Target, Mini-ribonuclease 3 from Eubacteriales: MEANKINTTALAYIGDAVYEVYVRRYVLEKDSVNVNKQNKLAVKFVRAEGQALAIKKMMESLDVNEQLLVKRARNKKITSKPQNADPVTYKLATAFEALVGYLYLDGNVQRLEEVINQAIASLTRRNLMMSEKKTRNRNSVGKENFYI

Starting design, a 73-residue minibinder: QNFSPEELALYREAFKKGKAEALEMKKQGKLKTEDDFMDAIEIRMHKFFKARGLEADPKLIMYFGFQDMLANQ

Predicted complex (target, then binder):
Amino acid sequence: MEANKINTTALAYIGDAVYEVYVRRYVLEKDSVNVNKQNKLAVKFVRAEGQALAIKKMMESLDVNEQLLVKRARNKKITSKPQNADPVTYKLATAFEALVGYLYLDGNVQRLEEVINQAIASLTRRNLMMSEKKTRNRNSVGKENFYI
Amino acid sequence: QNFSPEELALYREAFKKGKAEALEMKKQGKLKTEDDFMDAIEIRMHKFFKARGLEADPKLIMYFGFQDMLANQ
Repeated sequence: MEANKINTTALAYIGDAVYEVYVRRYVLEKDSVNVNKQNKLAVKFVRAEGQALAIKKMMESLDVNEQLLVKRARNKKITSKPQNADPVTYKLATAFEALVGYLYLDGNVQRLEEVINQAIASLTRRNLMMSEKKTRNRNSVGKENFYI
Repeated sequence: QNFSPEELALYREAFKKGKAEALEMKKQGKLKTEDDFMDAIEIRMHKFFKARGLEADPKLIMYFGFQDMLANQ
């Protein structure tokens, strides 16, 4: 599948759902988390700030074709974003979702899981806790509004 | 979420009109990538809804973009 023949908005659409499935599976596999903690943890991974941090951290480890896709998605002139969302953060998050969507549609399950696991790992440590403290209940970016 | 048939019909109309205008721009050489093409559609969909006093749901715009991608393979 050639990534440059697919618009990244379409890729991000399915990538959002795919990432949610993996995040919820991860949260459920942690035995010490109650339902309320599971939901709060899932939100931290899937919200735009978490996705943006993950893609920033993994960018140089991506192969050339993956980097080109992410850059194209990140550099779109027009994106639909929720009111009050930071444009840079939202564009990066959408680019992360486009990468996930591409790997899913390409059928590259091994690479898909590697990328998702890197994203989860980048957020389960000090960075997730620090990012949450620094944003301190600012309005969540609109990624949380897409769960319905 | 509950989208009425009337709401979905409005999104279909907006996408169809936006795509027709984007195709004309592409014919004129103004759009170079698939993302340029989709951006042109999204701009027009937002204008379509704003002209009617409505706000387009970004998730539905993305959904129709995804459906169009599937239909063109």

The site on the target includes a helical stretch near the N-terminus, from about N4 to D16, together with R72 and the lysine-rich loop from K76 to Q83. The starting design has no reliably predicted placement on the target. All structures and binding effects here are computed and would need testing at the bench.

## Step 1: I61->R

Binder I61, in helix 3, has no assignable contacts while the placement is uncertain. My read on I61->R is a probable loss in predicted affinity. The binder still finds no settled position, so contacts cannot explain the result. The starting sequence remains the working design.

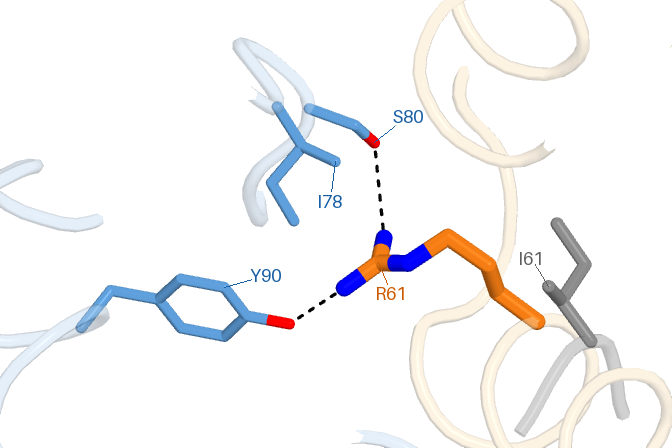
I61->R near target I78, S80 and Y90, with the old side chain in gray, the new one in orange and the target's residues in blue. Throughout, dashed lines are the polar contacts of just the one model drawn; only those that persist from model to model count as bonds in the text.

## Step 2: F66->L

Binder F66, also in helix 3, likewise has no dependable partners. In comparison to the working design, the binder carrying F66->L shows a predicted loss of affinity. Its placement stays unresolved, leaving the cause open, and F66 is retained.

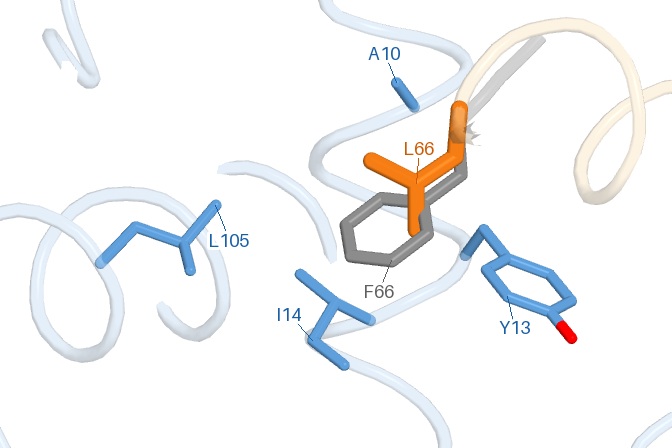
F66->L with target A10, Y13, I14 and L105.

## Step 3: M62->Q

Binder M62 is another helix 3 residue without defined contacts. Predicted affinity after M62->Q stands far above that of the working design. The binder now takes a well-defined position, with Q62 against target T9 and Y13. Glutamine has about the reach of methionine but ends in an amide, which may better suit these hydroxyl-bearing neighbors. Q62 enters the working design.

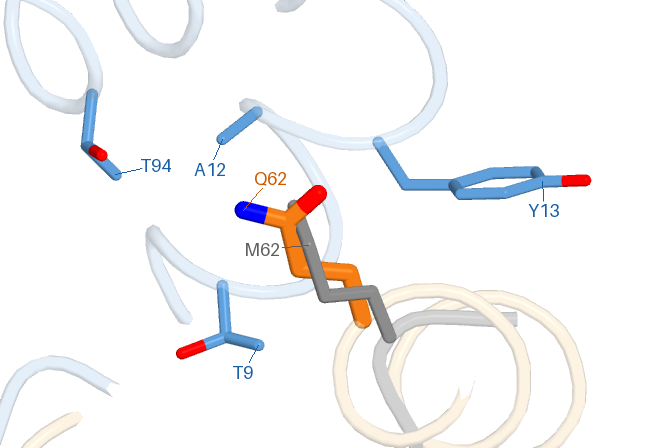
M62->Q with target T9, A12, Y13 and T94.

## Step 4: M69->V

Binder M69, further along helix 3, rests on target A10. The predicted binding outlook for M69->V is neutral. V69 lies against target I6 instead; binder Q73 picks up target M1, while binder E34 loses target K5. One hydrophobic contact seems to substitute for another, and M69 stays.

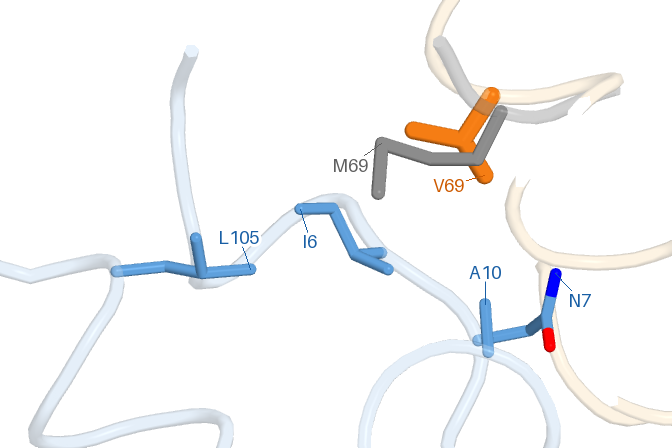
M69->V with target I6, N7, A10 and L105.

## Step 5: I43->K

Binder I43, in helix 2, leans on I78 in the target loop. Per the model, binding after I43->K moves neither up nor down. K43 still meets I78, probably through its hydrocarbon stem. Binder D39 gains a hydrogen bond to the I78 backbone, perhaps offsetting the packing that binder D39, E42 and H46 lose. I43 stays.

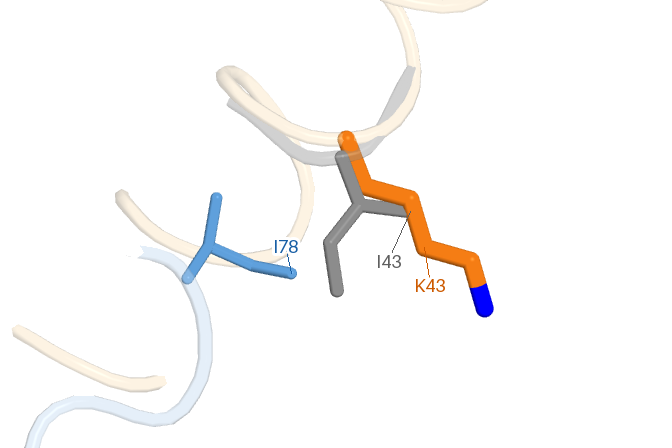
I43->K beside target I78.

## Step 6: I61->T

Binder I61 now only grazes target T9 and S80. I read I61->T as a probable large loss in predicted affinity. The binder no longer has a dependable placement, which such faint contacts do not explain. Since arginine also fared worse here, the hydrophobic isoleucine may support the binder's own fold. It is retained.

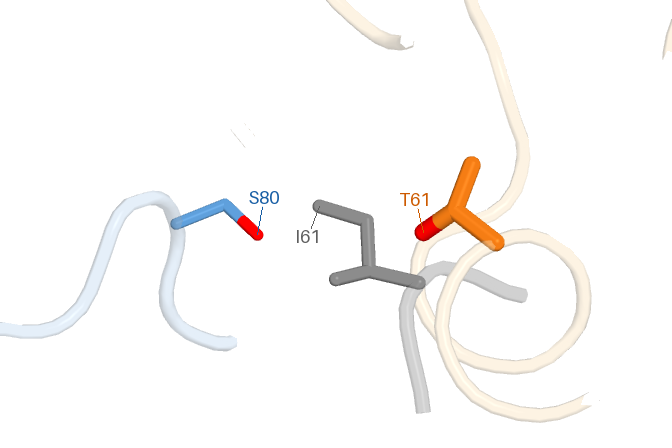
I61->T near target S80.

## Step 7: Y11->H

Binder Y11, in helix 1, has no lasting contact with the target. Compared with the working design, the binder carrying Y11->H shows a predicted gain in affinity. H11 also stays clear of the target, and the only interface change is that binder E42 stops packing against target T9. The contacts do not account for the gain, which may arise within the binder. H11 is carried forward.

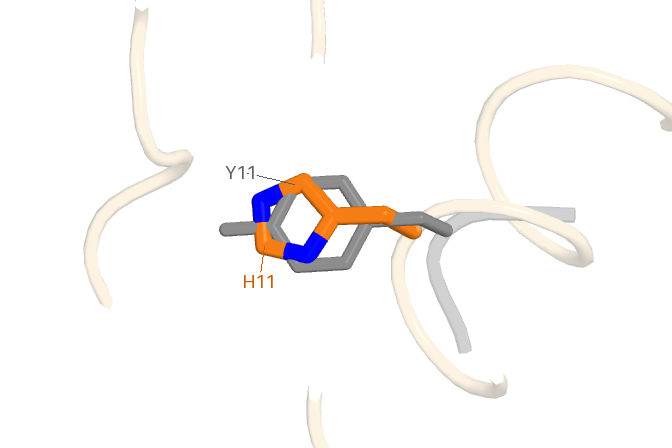
Y11->H, with no target residue close enough to be drawn.

## Step 8: E34->S

Binder E34, in helix 2, lies against target K5 and N7. Predicted affinity after E34->S stands level with that of the working design. S34 hydrogen-bonds to the target backbone at N4, I6 and N7 and to target R72, and touches I6 and N7. Binder E42 regains target T9. The new bonds may merely replace bonds to water, giving no net benefit. E34 stays.

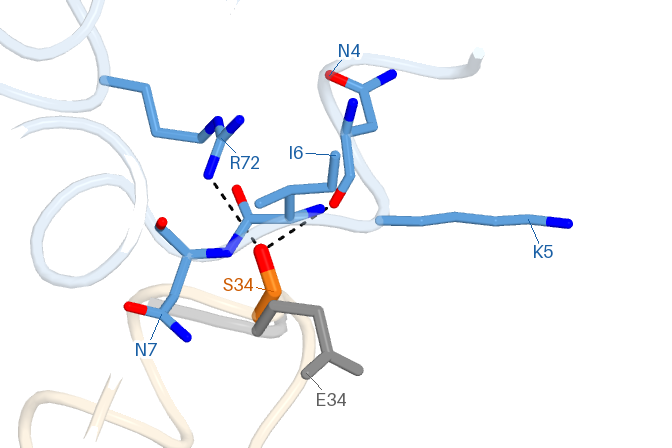
E34->S with target N4, K5, I6, N7 and R72.

## Step 9: F66->V

Binder F66 now covers target A10, Y13 and I14. The predicted binding outlook for F66->V is strongly negative. The model can no longer place the binder with confidence. Valine is probably too short to span this hydrophobic patch, and its branching near the backbone is less suited to a helix. F66 is retained.

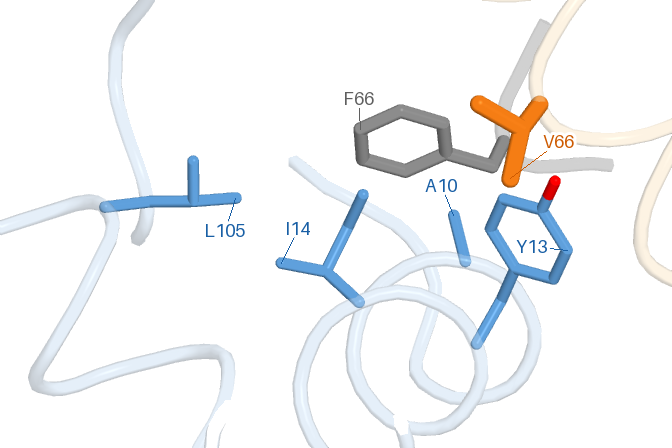
F66->V with target A10, Y13, I14 and L105.

## Step 10: M38->K

Binder M38, in helix 2, sits against target N7 and T9. Per the model, binding after M38->K moves sharply downward. The defined placement disappears. Lysine likely brings a charge into a partly enclosed spot, near the target's positive K76, where neutral methionine fits more easily. M38 stays.

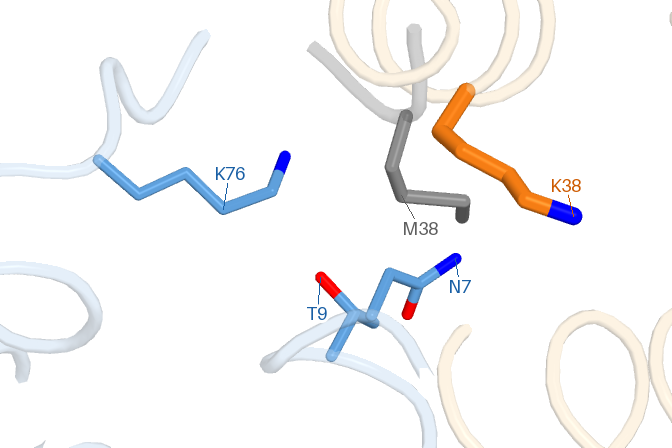
M38->K with target N7, T9 and K76.

## Step 11: Y63->F

Binder Y63, in helix 3, rests against target Y13. My read on Y63->F is probably no real difference in predicted affinity. F63 keeps the same contact, suggesting that the ring provides the packing and the hydroxyl adds little. The working design keeps Y63.

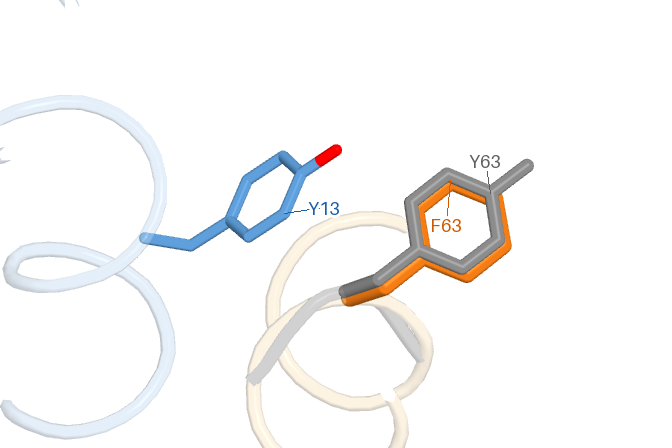
Y63->F beside target Y13.

## Step 12: G65->A

Binder G65, in helix 3, only brushes target N7 and A10. In comparison to the working design, the binder carrying G65->A shows a predicted gain in affinity. A65 nestles against target T9 and A10, although binder D35 loses its salt bridge to target K76. The added methyl probably fills a small gap, and alanine also favors a helix more than glycine does. A65 joins the working design.

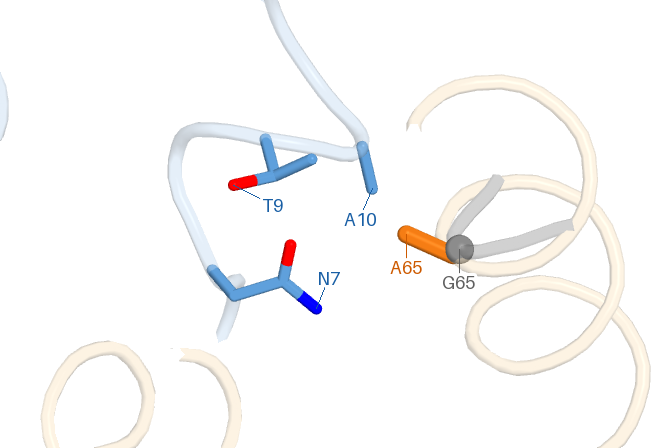
G65->A with target N7, T9 and A10.

## Step 13: Y63->F

Binder Y63 still touches target Y13, now with A65 nearby in its own helix. Predicted affinity after Y63->F stands level with that of the working design. F63 again meets Y13, so the hydroxyl appears dispensable in this setting too. Y63 stays.

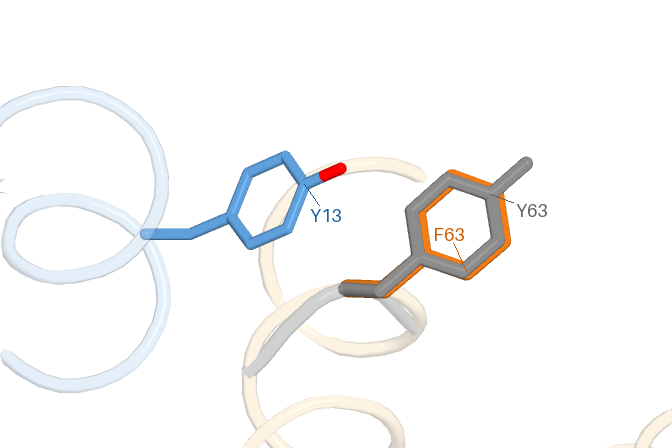
Y63->F next to target Y13.

## Step 14: A65->W

Binder A65 contacts target T9 and A10. For A65->W, the predicted binding outlook is strongly negative. No reliable placement remains. A space that accepts a methyl probably cannot hold an indole ring without pushing helix 3 off the target. A65 is retained.

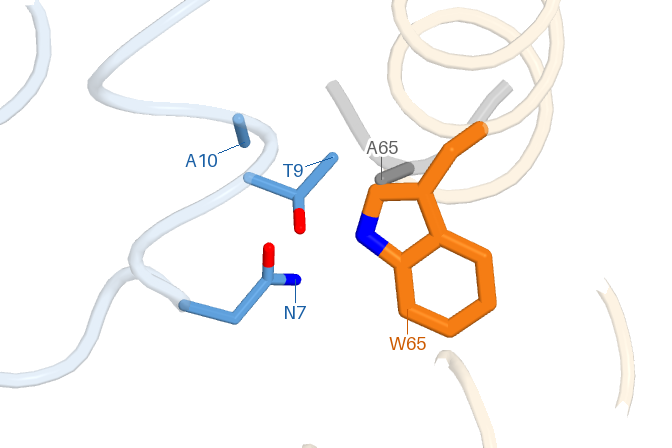
A65->W with target N7, T9 and A10.

## Step 15: F66->L

Binder F66 spans target A10, Y13 and I14 in the current working design. Per the model, binding after F66->L moves downward. L66 keeps A10 and Y13 but misses I14, while binder M69 gains contact with A10. Leucine seems to cover the patch less fully than phenylalanine, though better than valine. F66 stays.

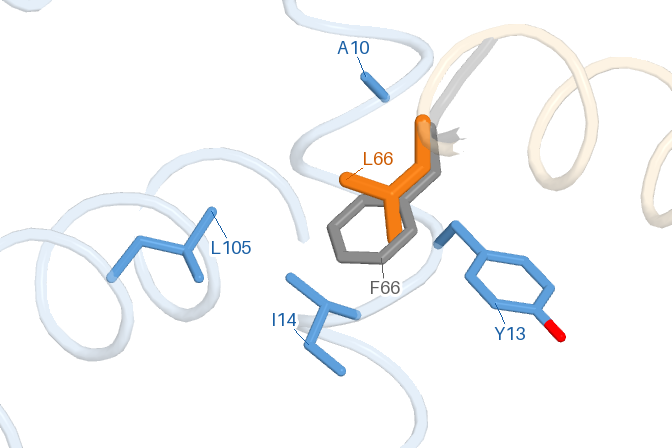
F66->L with target A10, Y13, I14 and L105.

## Step 16: E42->K

Binder E42, in helix 2, hydrogen-bonds to target T9 and S80, forms a salt bridge with K76 and lies against I78. I read E42->K as a probable large loss in predicted affinity. K42 still reaches T9 and I78, but loses the S80 bond and puts a positive charge close to K76. Binder D39 also loses target K77. Repulsion in place of attraction is the likely cause, and a restored bridge from binder D35 to K76 does not make up for it. E42 stays.

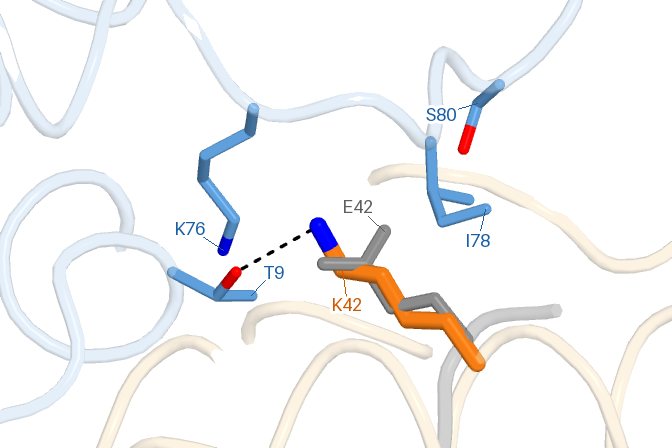
E42->K with target T9, K76, I78 and S80.

## Step 17: D35->A

Binder D35, in helix 2, hydrogen-bonds to both the backbone and side chain of target T8, forms a salt bridge with R72, and touches N7 and K76. Compared with the working design, the binder carrying D35->A shows a large predicted loss of affinity. A35 meets only target K5, through packing and a bond between backbones. Contacts shift along the interface, with binder E34, M38 and D39 losing some and E42, H46 and M69 gaining others. The carboxylate probably anchors this end of helix 2 in a way alanine cannot. D35 is retained.

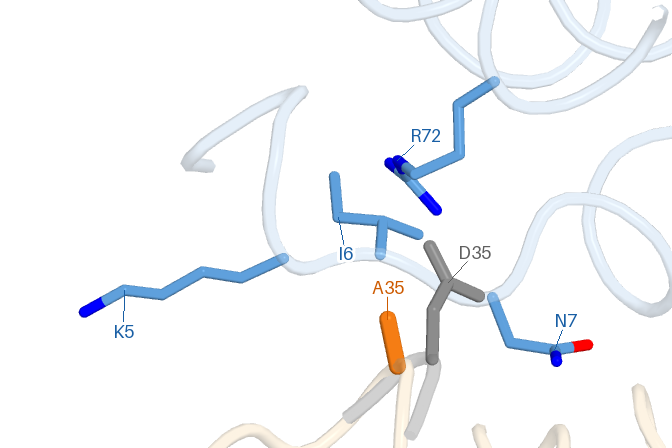
D35->A, with the old binder laid onto the new pose, near target K5, I6, N7 and R72.

## Step 18: F66->H

Binder F66 lies across target A10, Y13 and I14. Predicted affinity after F66->H stands far below that of the working design. H66 touches the same residues and adds a hydrogen bond to the A10 backbone, while binder D39 and H46 lose packing against target K76 and I78, respectively. Burying a smaller, polar ring on this hydrophobic patch likely costs more than the bond returns. F66 stays.

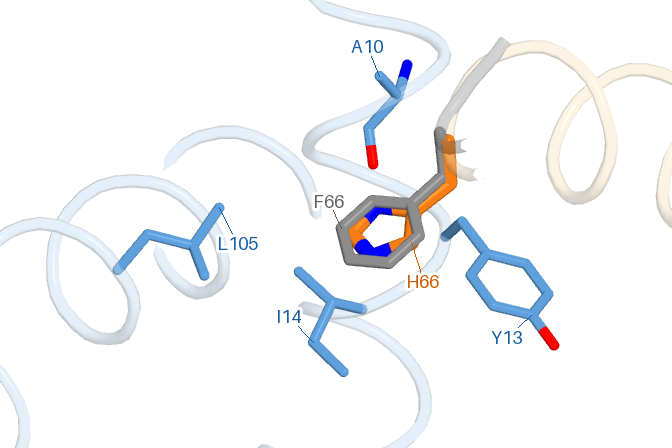
F66->H with target A10, Y13, I14 and L105.

## What the target wants

The best design overall carries Y11->H/M62->Q/G65->A. It has a confidently modelled interface and is predicted to bind far better than the start.

Final design: QNFSPEELALHREAFKKGKAEALEMKKQGKLKTEDDFMDAIEIRMHKFFKARGLEADPKLIQYFAFQDMLANQ

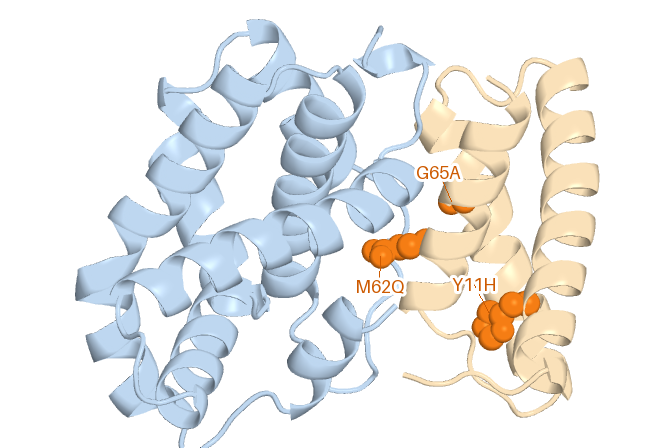
The whole final complex, with the target in pale blue, the binder in pale orange and the side chains that differ from the start as orange spheres.

The predictions favor a close fit between binder helix 3 and the target's N-terminal helix. Glutamine at binder position 62, against target T9, A12 and Y13, brings the largest gain. Position 65 prefers alanine, with glycine apparently too small and tryptophan too bulky. Position 66 needs a large nonpolar ring over target A10, Y13 and I14, since leucine, valine and histidine all fall short. Either tyrosine or phenylalanine serves at 63.

On helix 2, the predictions favor acidic side chains facing the target's basic residues: binder D35 at target T8 and R72, and binder E42 at target K76 and S80, with neutral M38 between them. Avoid removing the carboxylate at 35 or placing lysine at 38 or 42. Binder D39 and K59 also form salt bridges, to target K76 and D16 respectively, but neither is tested by replacement.

Binder positions 34, 43 and 69 tolerate the replacements tried. The model also prefers isoleucine to arginine or threonine at 61, and histidine to tyrosine at 11, although these positions have little or no contact with the target. Extra hydrogen bonds alone, as with S34 and H66, do not ensure better predicted binding.